Interviewer: What is the target, and where does the binder sit?

Designer: It is a bacterial DUF1476 domain-containing protein. The binder, a nanobody, is modelled against a mostly helical site that mixes hydrophobic and charged side chains. Nothing here is measured: the structures and all effects on binding are computed predictions.

Interviewer: The target sequence is: MSSFNDRKDAFENKFAHDEGLRFRVEARTCKLFGLWVAEQLGLNGADATTYAGEVVAANLEEAGFDDVKRKVRPDIDAKGLDISDHMLDTMLDQFAQTAKEQIMAE

The starting nanobody is: QLQLVESGGGLVQAGGSMRLSCAASGFISDGLTGWHRQAPGKQRELVAKIMKGATGYDDSVKGRFTISRDNTKNTVYLQMNSLKVEDTAVYYCAALDISSTGVMQYWGQGTQVTVSS

Here is the predicted structure of the unmutated complex.
């Protein structure tokens, strides 16, 4: 078994049982998602970073990403962007996986 | 490099109250800060988190613990009321720097809270 696959298996087990690790992964997921939404809204630089921070903060009170989707939906609609809730879910799933991979490699 | 210093721990009787402080050595204007705890022989668990006034709590402490931030002192507090023996643990402050690039996590050294019956 490769050392990478062993580290990935150990990471997934730790992720399931370590609230501190989930804390970090969830925050990175929301940051990545928020930056992606900011890009769709035409924000850049400090404005994009500020927007991503608001998305991270929106996720604090409930499990899952419903608060995050509720946060971004009005902004998307105000810009007339055709981004469905399914697309939001797909991007969140992709960024969650990306966040895990980034943190595992650190 | 950001450093976090916890204080305020000690011995308290069940039913009592205690306030923990987490002072940051550098400024974290919009960072996500959380309190975690680890009892002997247990895995570390998240207790409370705060960012920009939004807060979240583990179910085991809801209604008893309150997290707050004083931006003028760059300090996050955990007010613990109605303490139970099961709250006995080392309490750690963690901060996530989510500013311009990556998400960096910083930990304090911990402060012991012991709740006696």

Numbering runs sequentially along each chain, with no antibody scheme. What does G34A+G56L do to the nanobody?

Designer: It is expected to hurt. Gly34 in CDR1 only grazes target Phe23, as Gly56 in CDR2 does target Leu60, and the variant has no reliable pose. Either glycine may supply needed room or flexibility. The start remains the current lead.

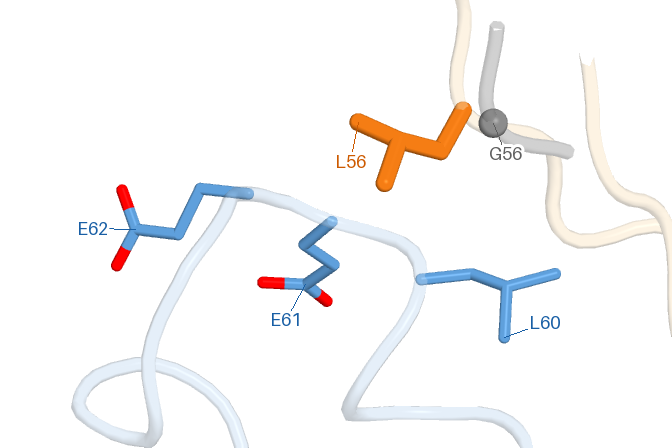
G56L beside target Leu60, Glu61 and Glu62, with the old side chain gray, the new one orange and target residues blue. In every panel, a dashed line is a polar contact in that particular model; only those that persist from model to model count as bonds in the text.

Interviewer: What about M104P, in CDR3?

Designer: Predicted binding is stronger, so this becomes the current lead. Met104 has no steady contact, and proline only brushes target Arg24. However, the binder's Gly102 backbone gains a hydrogen bond to target Arg28, suggesting that proline's rigid ring shapes the loop. Meanwhile, target Glu19 loses its packing with binder Leu46 and ends up near the like-charged binder Glu45.

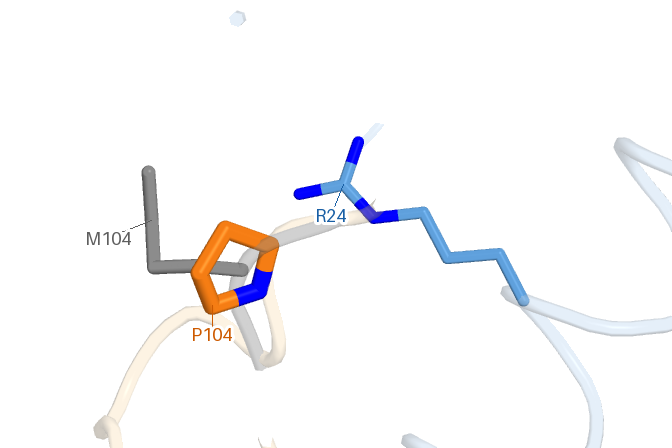
M104P beside target Arg24.

Interviewer: And adding T33V+M51F?

Designer: The pair is expected to help, and both swaps carry forward. In CDR2, Met51 rests against target Gly53, Val56 and Ala57; phenylalanine keeps these and adds Leu60. A flat ring plausibly suits the shallow helix surface left by glycine and alanine. In CDR1, Val33 loses threonine's faint contact with target Phe23. This variant cannot divide the credit.

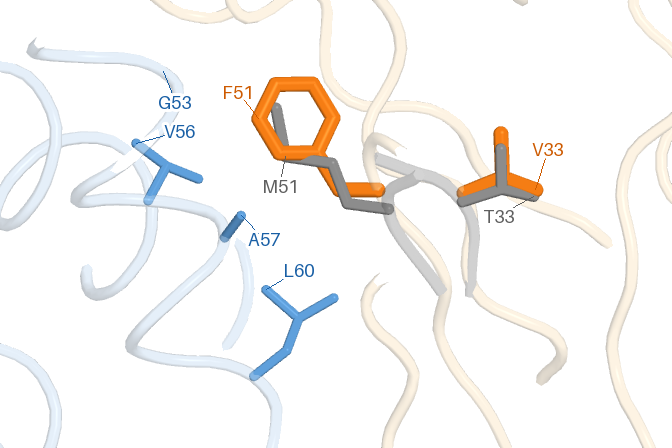
T33V+M51F with target Gly53, Val56, Ala57 and Leu60.

Interviewer: How does L32W fare?

Designer: Predicted binding is much weaker. Leu32 in CDR1 nestles against target Phe23 and Leu60, while tryptophan leaves no dependable pose. Its double ring is probably too bulky for that space.

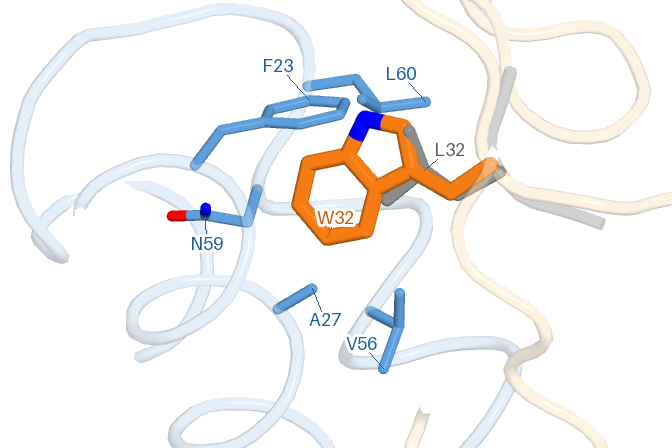
L32W among target Phe23, Ala27, Val56, Asn59 and Leu60.

Interviewer: What happens with F51A+P104E?

Designer: It is expected to hurt badly, and the nanobody cannot be placed with confidence. Alanine removes the ring covering the target patch from Gly53 to Leu60, and glutamate replaces the proline near target Arg24. Lost packing, a looser loop or both could be responsible.

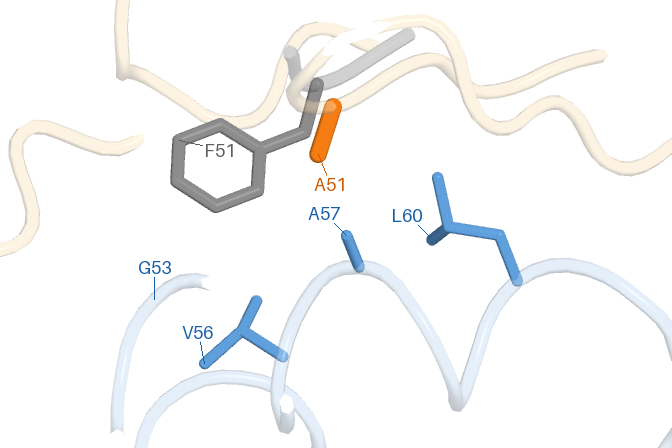
F51A facing target Gly53, Val56, Ala57 and Leu60.

Interviewer: And S99R+S100T, in CDR3?

Designer: Predicted binding is weaker. Arg99 turns serine's marginal contact with target Lys31 into a backbone hydrogen bond, and Thr100 keeps the backbone bond to that lysine. Binder Gln43 and Val103 gain packing on target His17 and Lys31, respectively. Repulsion may offset this, since arginine brings positive charge near the lysine and binder Asp58 approaches target Glu19.

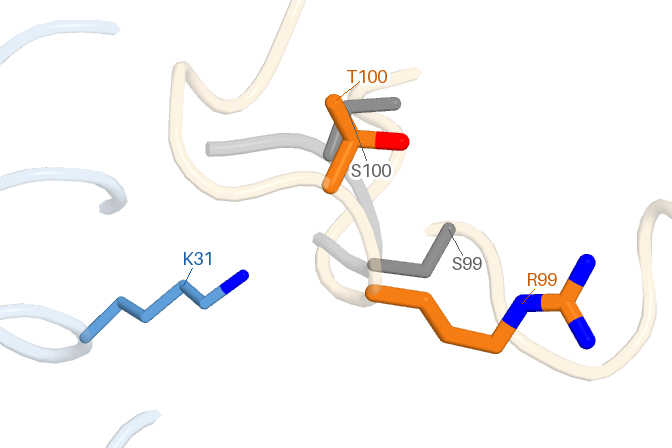
S99R+S100T beside target Lys31.

Interviewer: What does S100G+P104G do?

Designer: It is expected to hurt considerably. Binder position 100 loses its backbone hydrogen bond to target Lys31, position 104 its light touch on target Arg24, and Gly102 its bond to target Arg28. The added glycines may make CDR3 too flexible to hold these bonds.

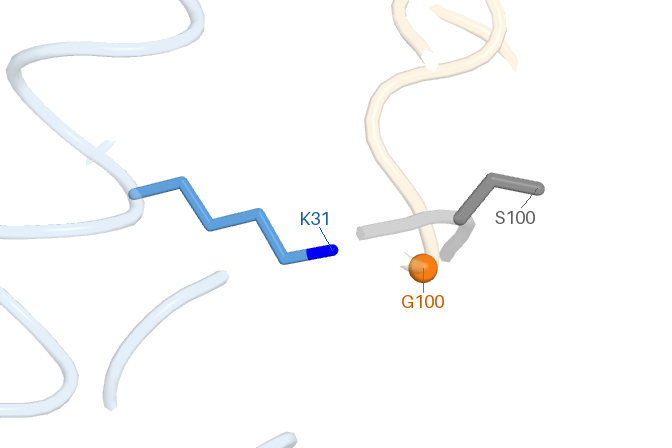
S100G near target Lys31.

Interviewer: How about G56T+L96A?

Designer: This gives far weaker predicted binding, with no trustworthy pose. Leu96 in CDR3 lies against target Phe23 and Arg24, which alanine may be too short to reach. But threonine also replaces the glycine near target Leu60, so neither swap takes the blame alone.

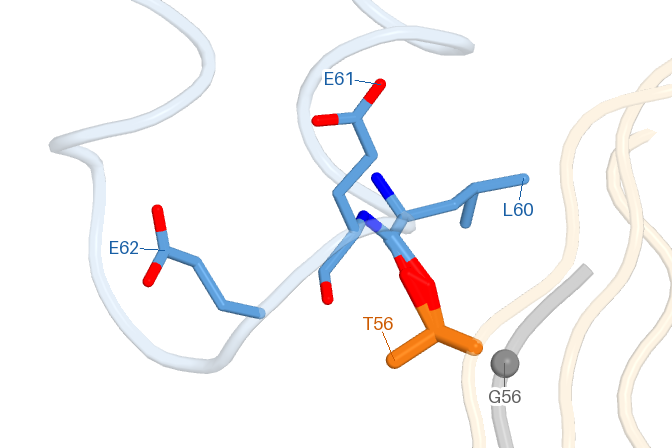
G56T beside target Leu60, Glu61 and Glu62.

Interviewer: And F51L+P104T?

Designer: Predicted binding is much weaker, and no clear pose emerges. Leucine is hydrophobic but lacks the flat face that covers target Gly53 and its neighbours, while threonine lacks proline's backbone restraint. Either loss could matter.

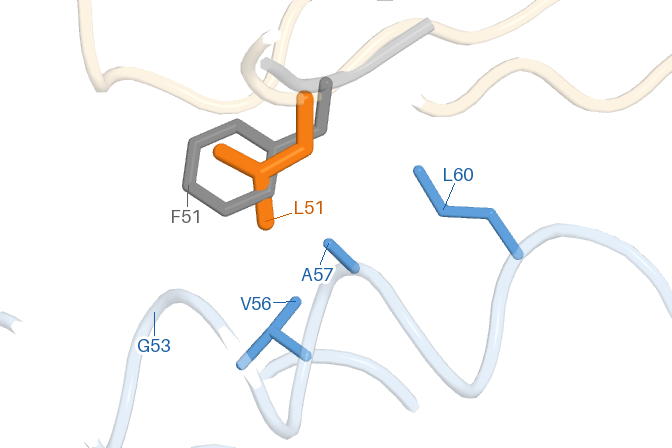
F51L against target Gly53, Val56, Ala57 and Leu60.

Interviewer: What about F51I alone?

Designer: It is expected to hurt. Isoleucine keeps target Val56, Ala57 and Leu60 but loses Gly53. This isolates position 51 and suggests that the ring's value is its span: methionine misses one end of the patch, and isoleucine the other.

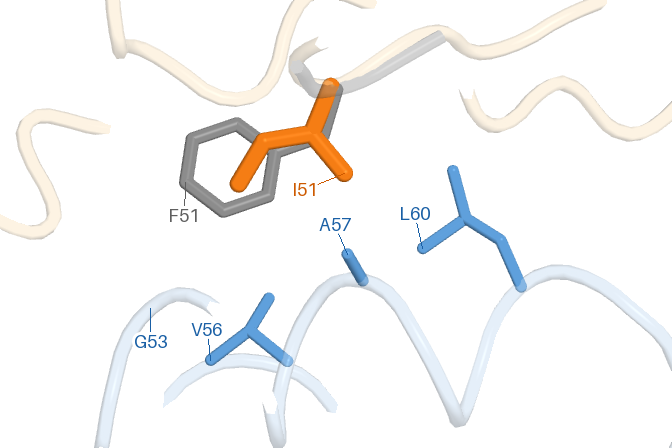
F51I with target Gly53, Val56, Ala57 and Leu60.

Interviewer: How does K49I+F51T compare?

Designer: Its predicted binding is far weaker, without a settled pose. Lys49 in CDR2 lies along target Phe23 and Leu60, and Phe51 covers the adjoining patch. Lysine's long hydrocarbon stem can pack despite its charged tip, and shorter, branched replacements may leave gaps at both positions.

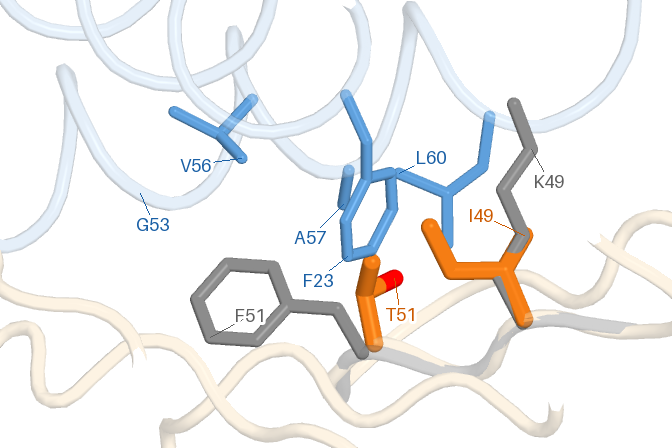
K49I+F51T laid onto the earlier design's pose, with target Phe23, Gly53, Val56, Ala57 and Leu60.

Interviewer: And I50V+P104Q?

Designer: That is expected to hurt greatly, leaving no reliable placement. Ile50 in CDR2 only skims target Leu60, as Pro104 does target Arg24, so direct contacts explain little. Every variant removing this proline fares much worse, which fits a structural role, though each carries a second swap.

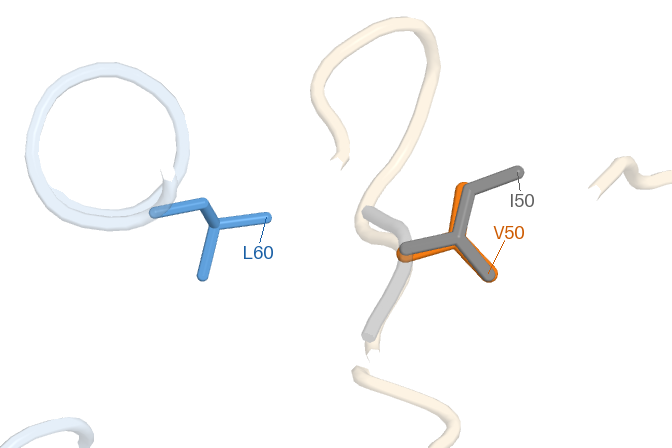
I50V near target Leu60.

Interviewer: What does G102D do?

Designer: Predicted binding is stronger, making this the current lead. The CDR3 residue's backbone hydrogen bond moves from target Arg28 to Arg24. In the binder's framework, His36 gains packing and a hydrogen bond with target Glu19, and Arg44 forms a salt bridge with target Asp18. Aspartate's charge may suit the nearby arginines, or the benefit may come from a shift in how the nanobody sits.

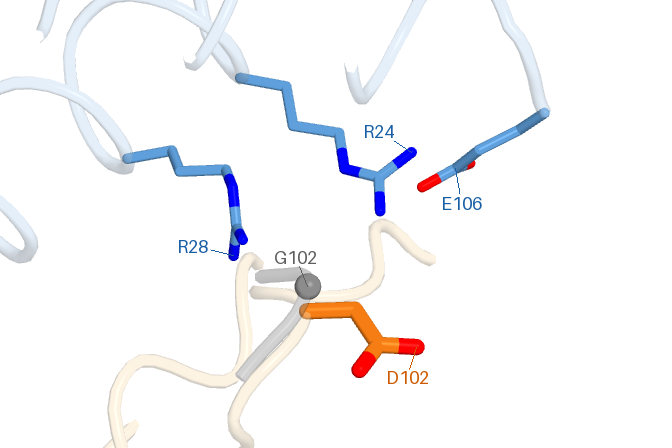
G102D among target Arg24, Arg28 and Glu106.

Interviewer: How about L32I?

Designer: It is expected to hurt severely. Isoleucine keeps leucine's contact with target Phe23 and adds Val56, but binder His36 and Arg44 lose their links to target Glu19 and Asp18. Branching nearer the backbone may displace the nanobody. Together with tryptophan, this suggests that shape matters here beyond hydrophobicity.

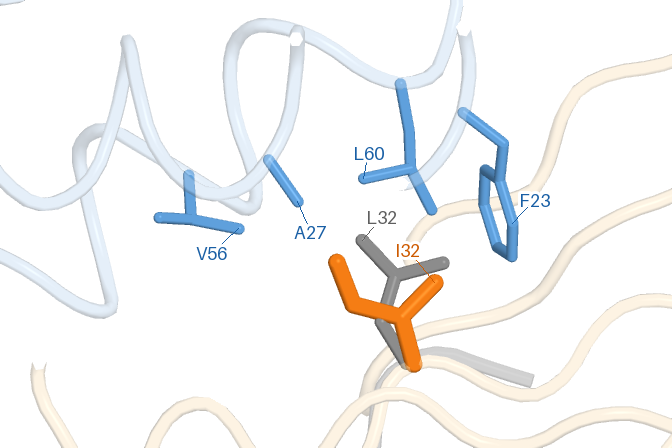
L32I amid target Phe23, Ala27, Val56 and Leu60.

Interviewer: And G56R+D102G?

Designer: Predicted binding is stronger, and this variant takes over as the current lead. Where Gly56 hardly reaches target Leu60, arginine lies across Leu60, Glu62 and Ala63 and hydrogen-bonds to the Glu62 backbone. Its long stem and positive tip seem suited to that acidic loop. The restored Gly102 bonds through its backbone to both target Arg24 and Arg28, and binder Lys49 gains a salt bridge with target Glu26. Both swaps may contribute.

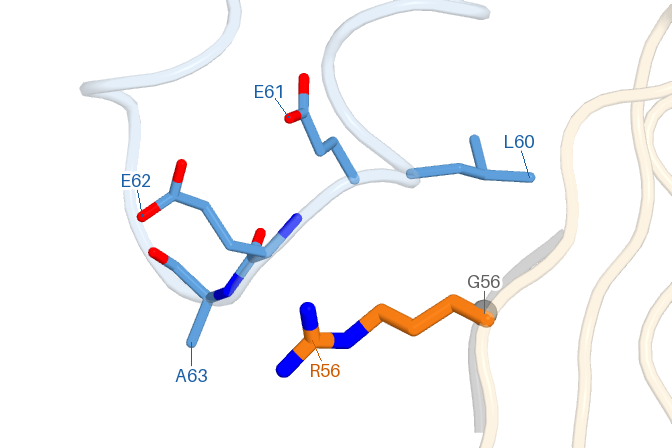
G56R beside target Leu60, Glu61, Glu62 and Ala63.

Interviewer: What happens with T55L, in CDR2?

Designer: Predicted binding is essentially unchanged, so the current lead stays. Threonine and leucine both just brush target Leu60, and the extra hydrophobic surface apparently finds little to cover.

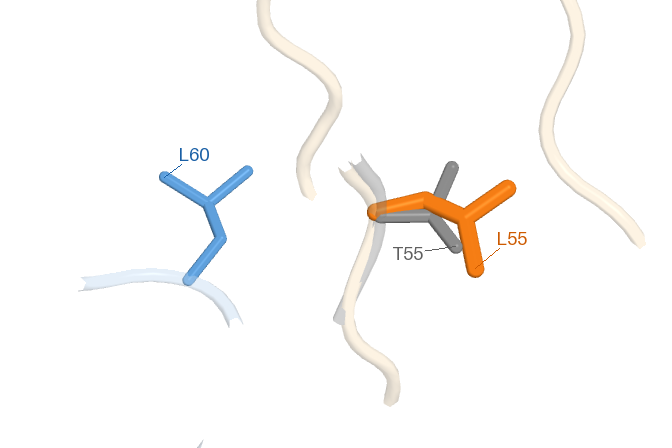
T55L near target Leu60.

Interviewer: And F51L+R56S?

Designer: These swaps are expected to hurt substantially. Leu51 holds target Val56, Ala57 and Leu60 but misses Gly53. Ser56 contacts target Leu60 and hydrogen-bonds to its backbone, but gives up Glu62 and Ala63. Binder Leu32 gains packing on target Leu60, apparently too little to make up for the reduced reach.

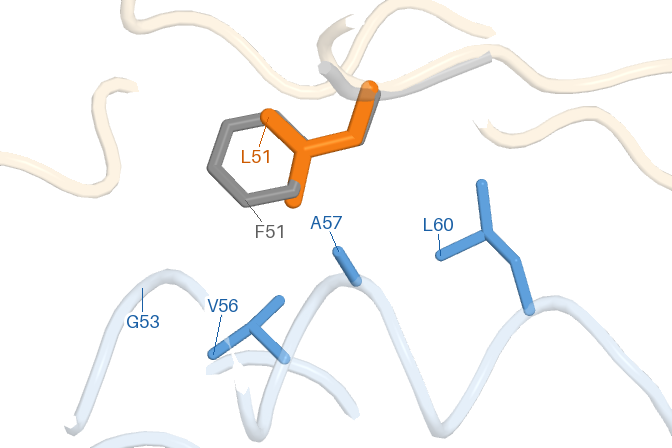
F51L facing target Gly53, Val56, Ala57 and Leu60.

Interviewer: How does F51E+V103L fare?

Designer: Predicted binding is far weaker, and the pose is uncertain. Glutamate would put a charge on the nonpolar patch that Phe51 covers, which is usually costly. Val103 in CDR3 rests on target Arg28 and makes a backbone hydrogen bond to Arg24, so enlarging it could also interfere.

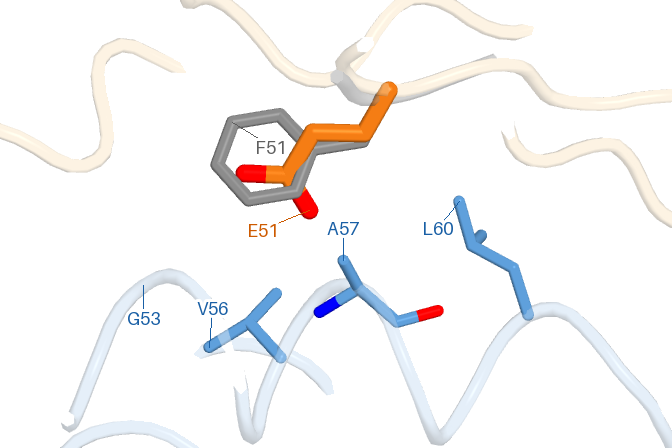
F51E with target Gly53, Val56, Ala57 and Leu60.

Interviewer: What about I50F+T55D?

Designer: It is expected to hurt. Both CDR2 positions only graze target Leu60, before and after, so the contacts do not explain the result.

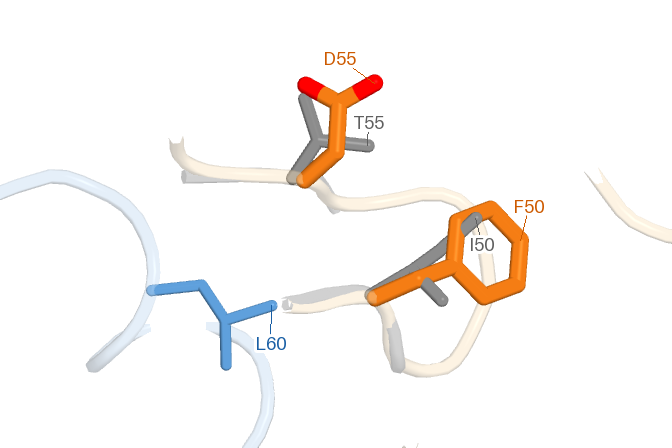
I50F+T55D near target Leu60.

Interviewer: Which design comes out best overall?

Designer: The one carrying T33V+M51F+G56R+M104P, with position 102 back at glycine. Its predicted binding is far stronger than the start's, and its interface is modelled with confidence.

Its sequence is: QLQLVESGGGLVQAGGSMRLSCAASGFISDGLVGWHRQAPGKQRELVAKIFKGATRYDDSVKGRFTISRDNTKNTVYLQMNSLKVEDTAVYYCAALDISSTGVPQYWGQGTQVTVSS

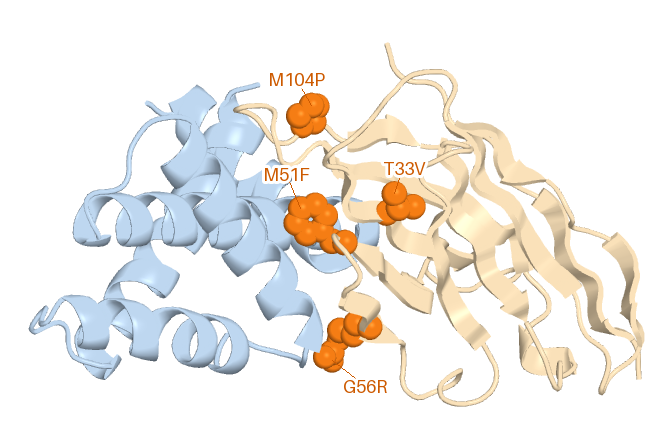
The whole final complex, with the target pale blue, the binder pale orange and side chains that differ from the start as orange spheres.

Interviewer: So what does this target want from a binder?

Designer: The predictions favor closely fitted packing around target Phe23 and Leu60. On the binder, that means leucine at 32, the flat ring of Phe51 spanning target Gly53 to Leu60, and probably Leu96 and the long Lys49, which are varied only alongside other swaps.

Around that centre, they favor polar partners for the target's acidic residues: binder Arg56 at the Glu62 loop, Lys49 at Glu26, and His36 and Arg44 at the Asp18 and Glu19 patch. Target Arg24, Arg28 and Lys31 are met largely by CDR3 backbone hydrogen bonds, which binder Pro104 appears to support.

They disfavor tryptophan or isoleucine at binder position 32 and smaller or charged residues at 51. On the evidence of paired swaps, they also disfavor shortening Arg56, loosening CDR3 and placing like charges together across the interface.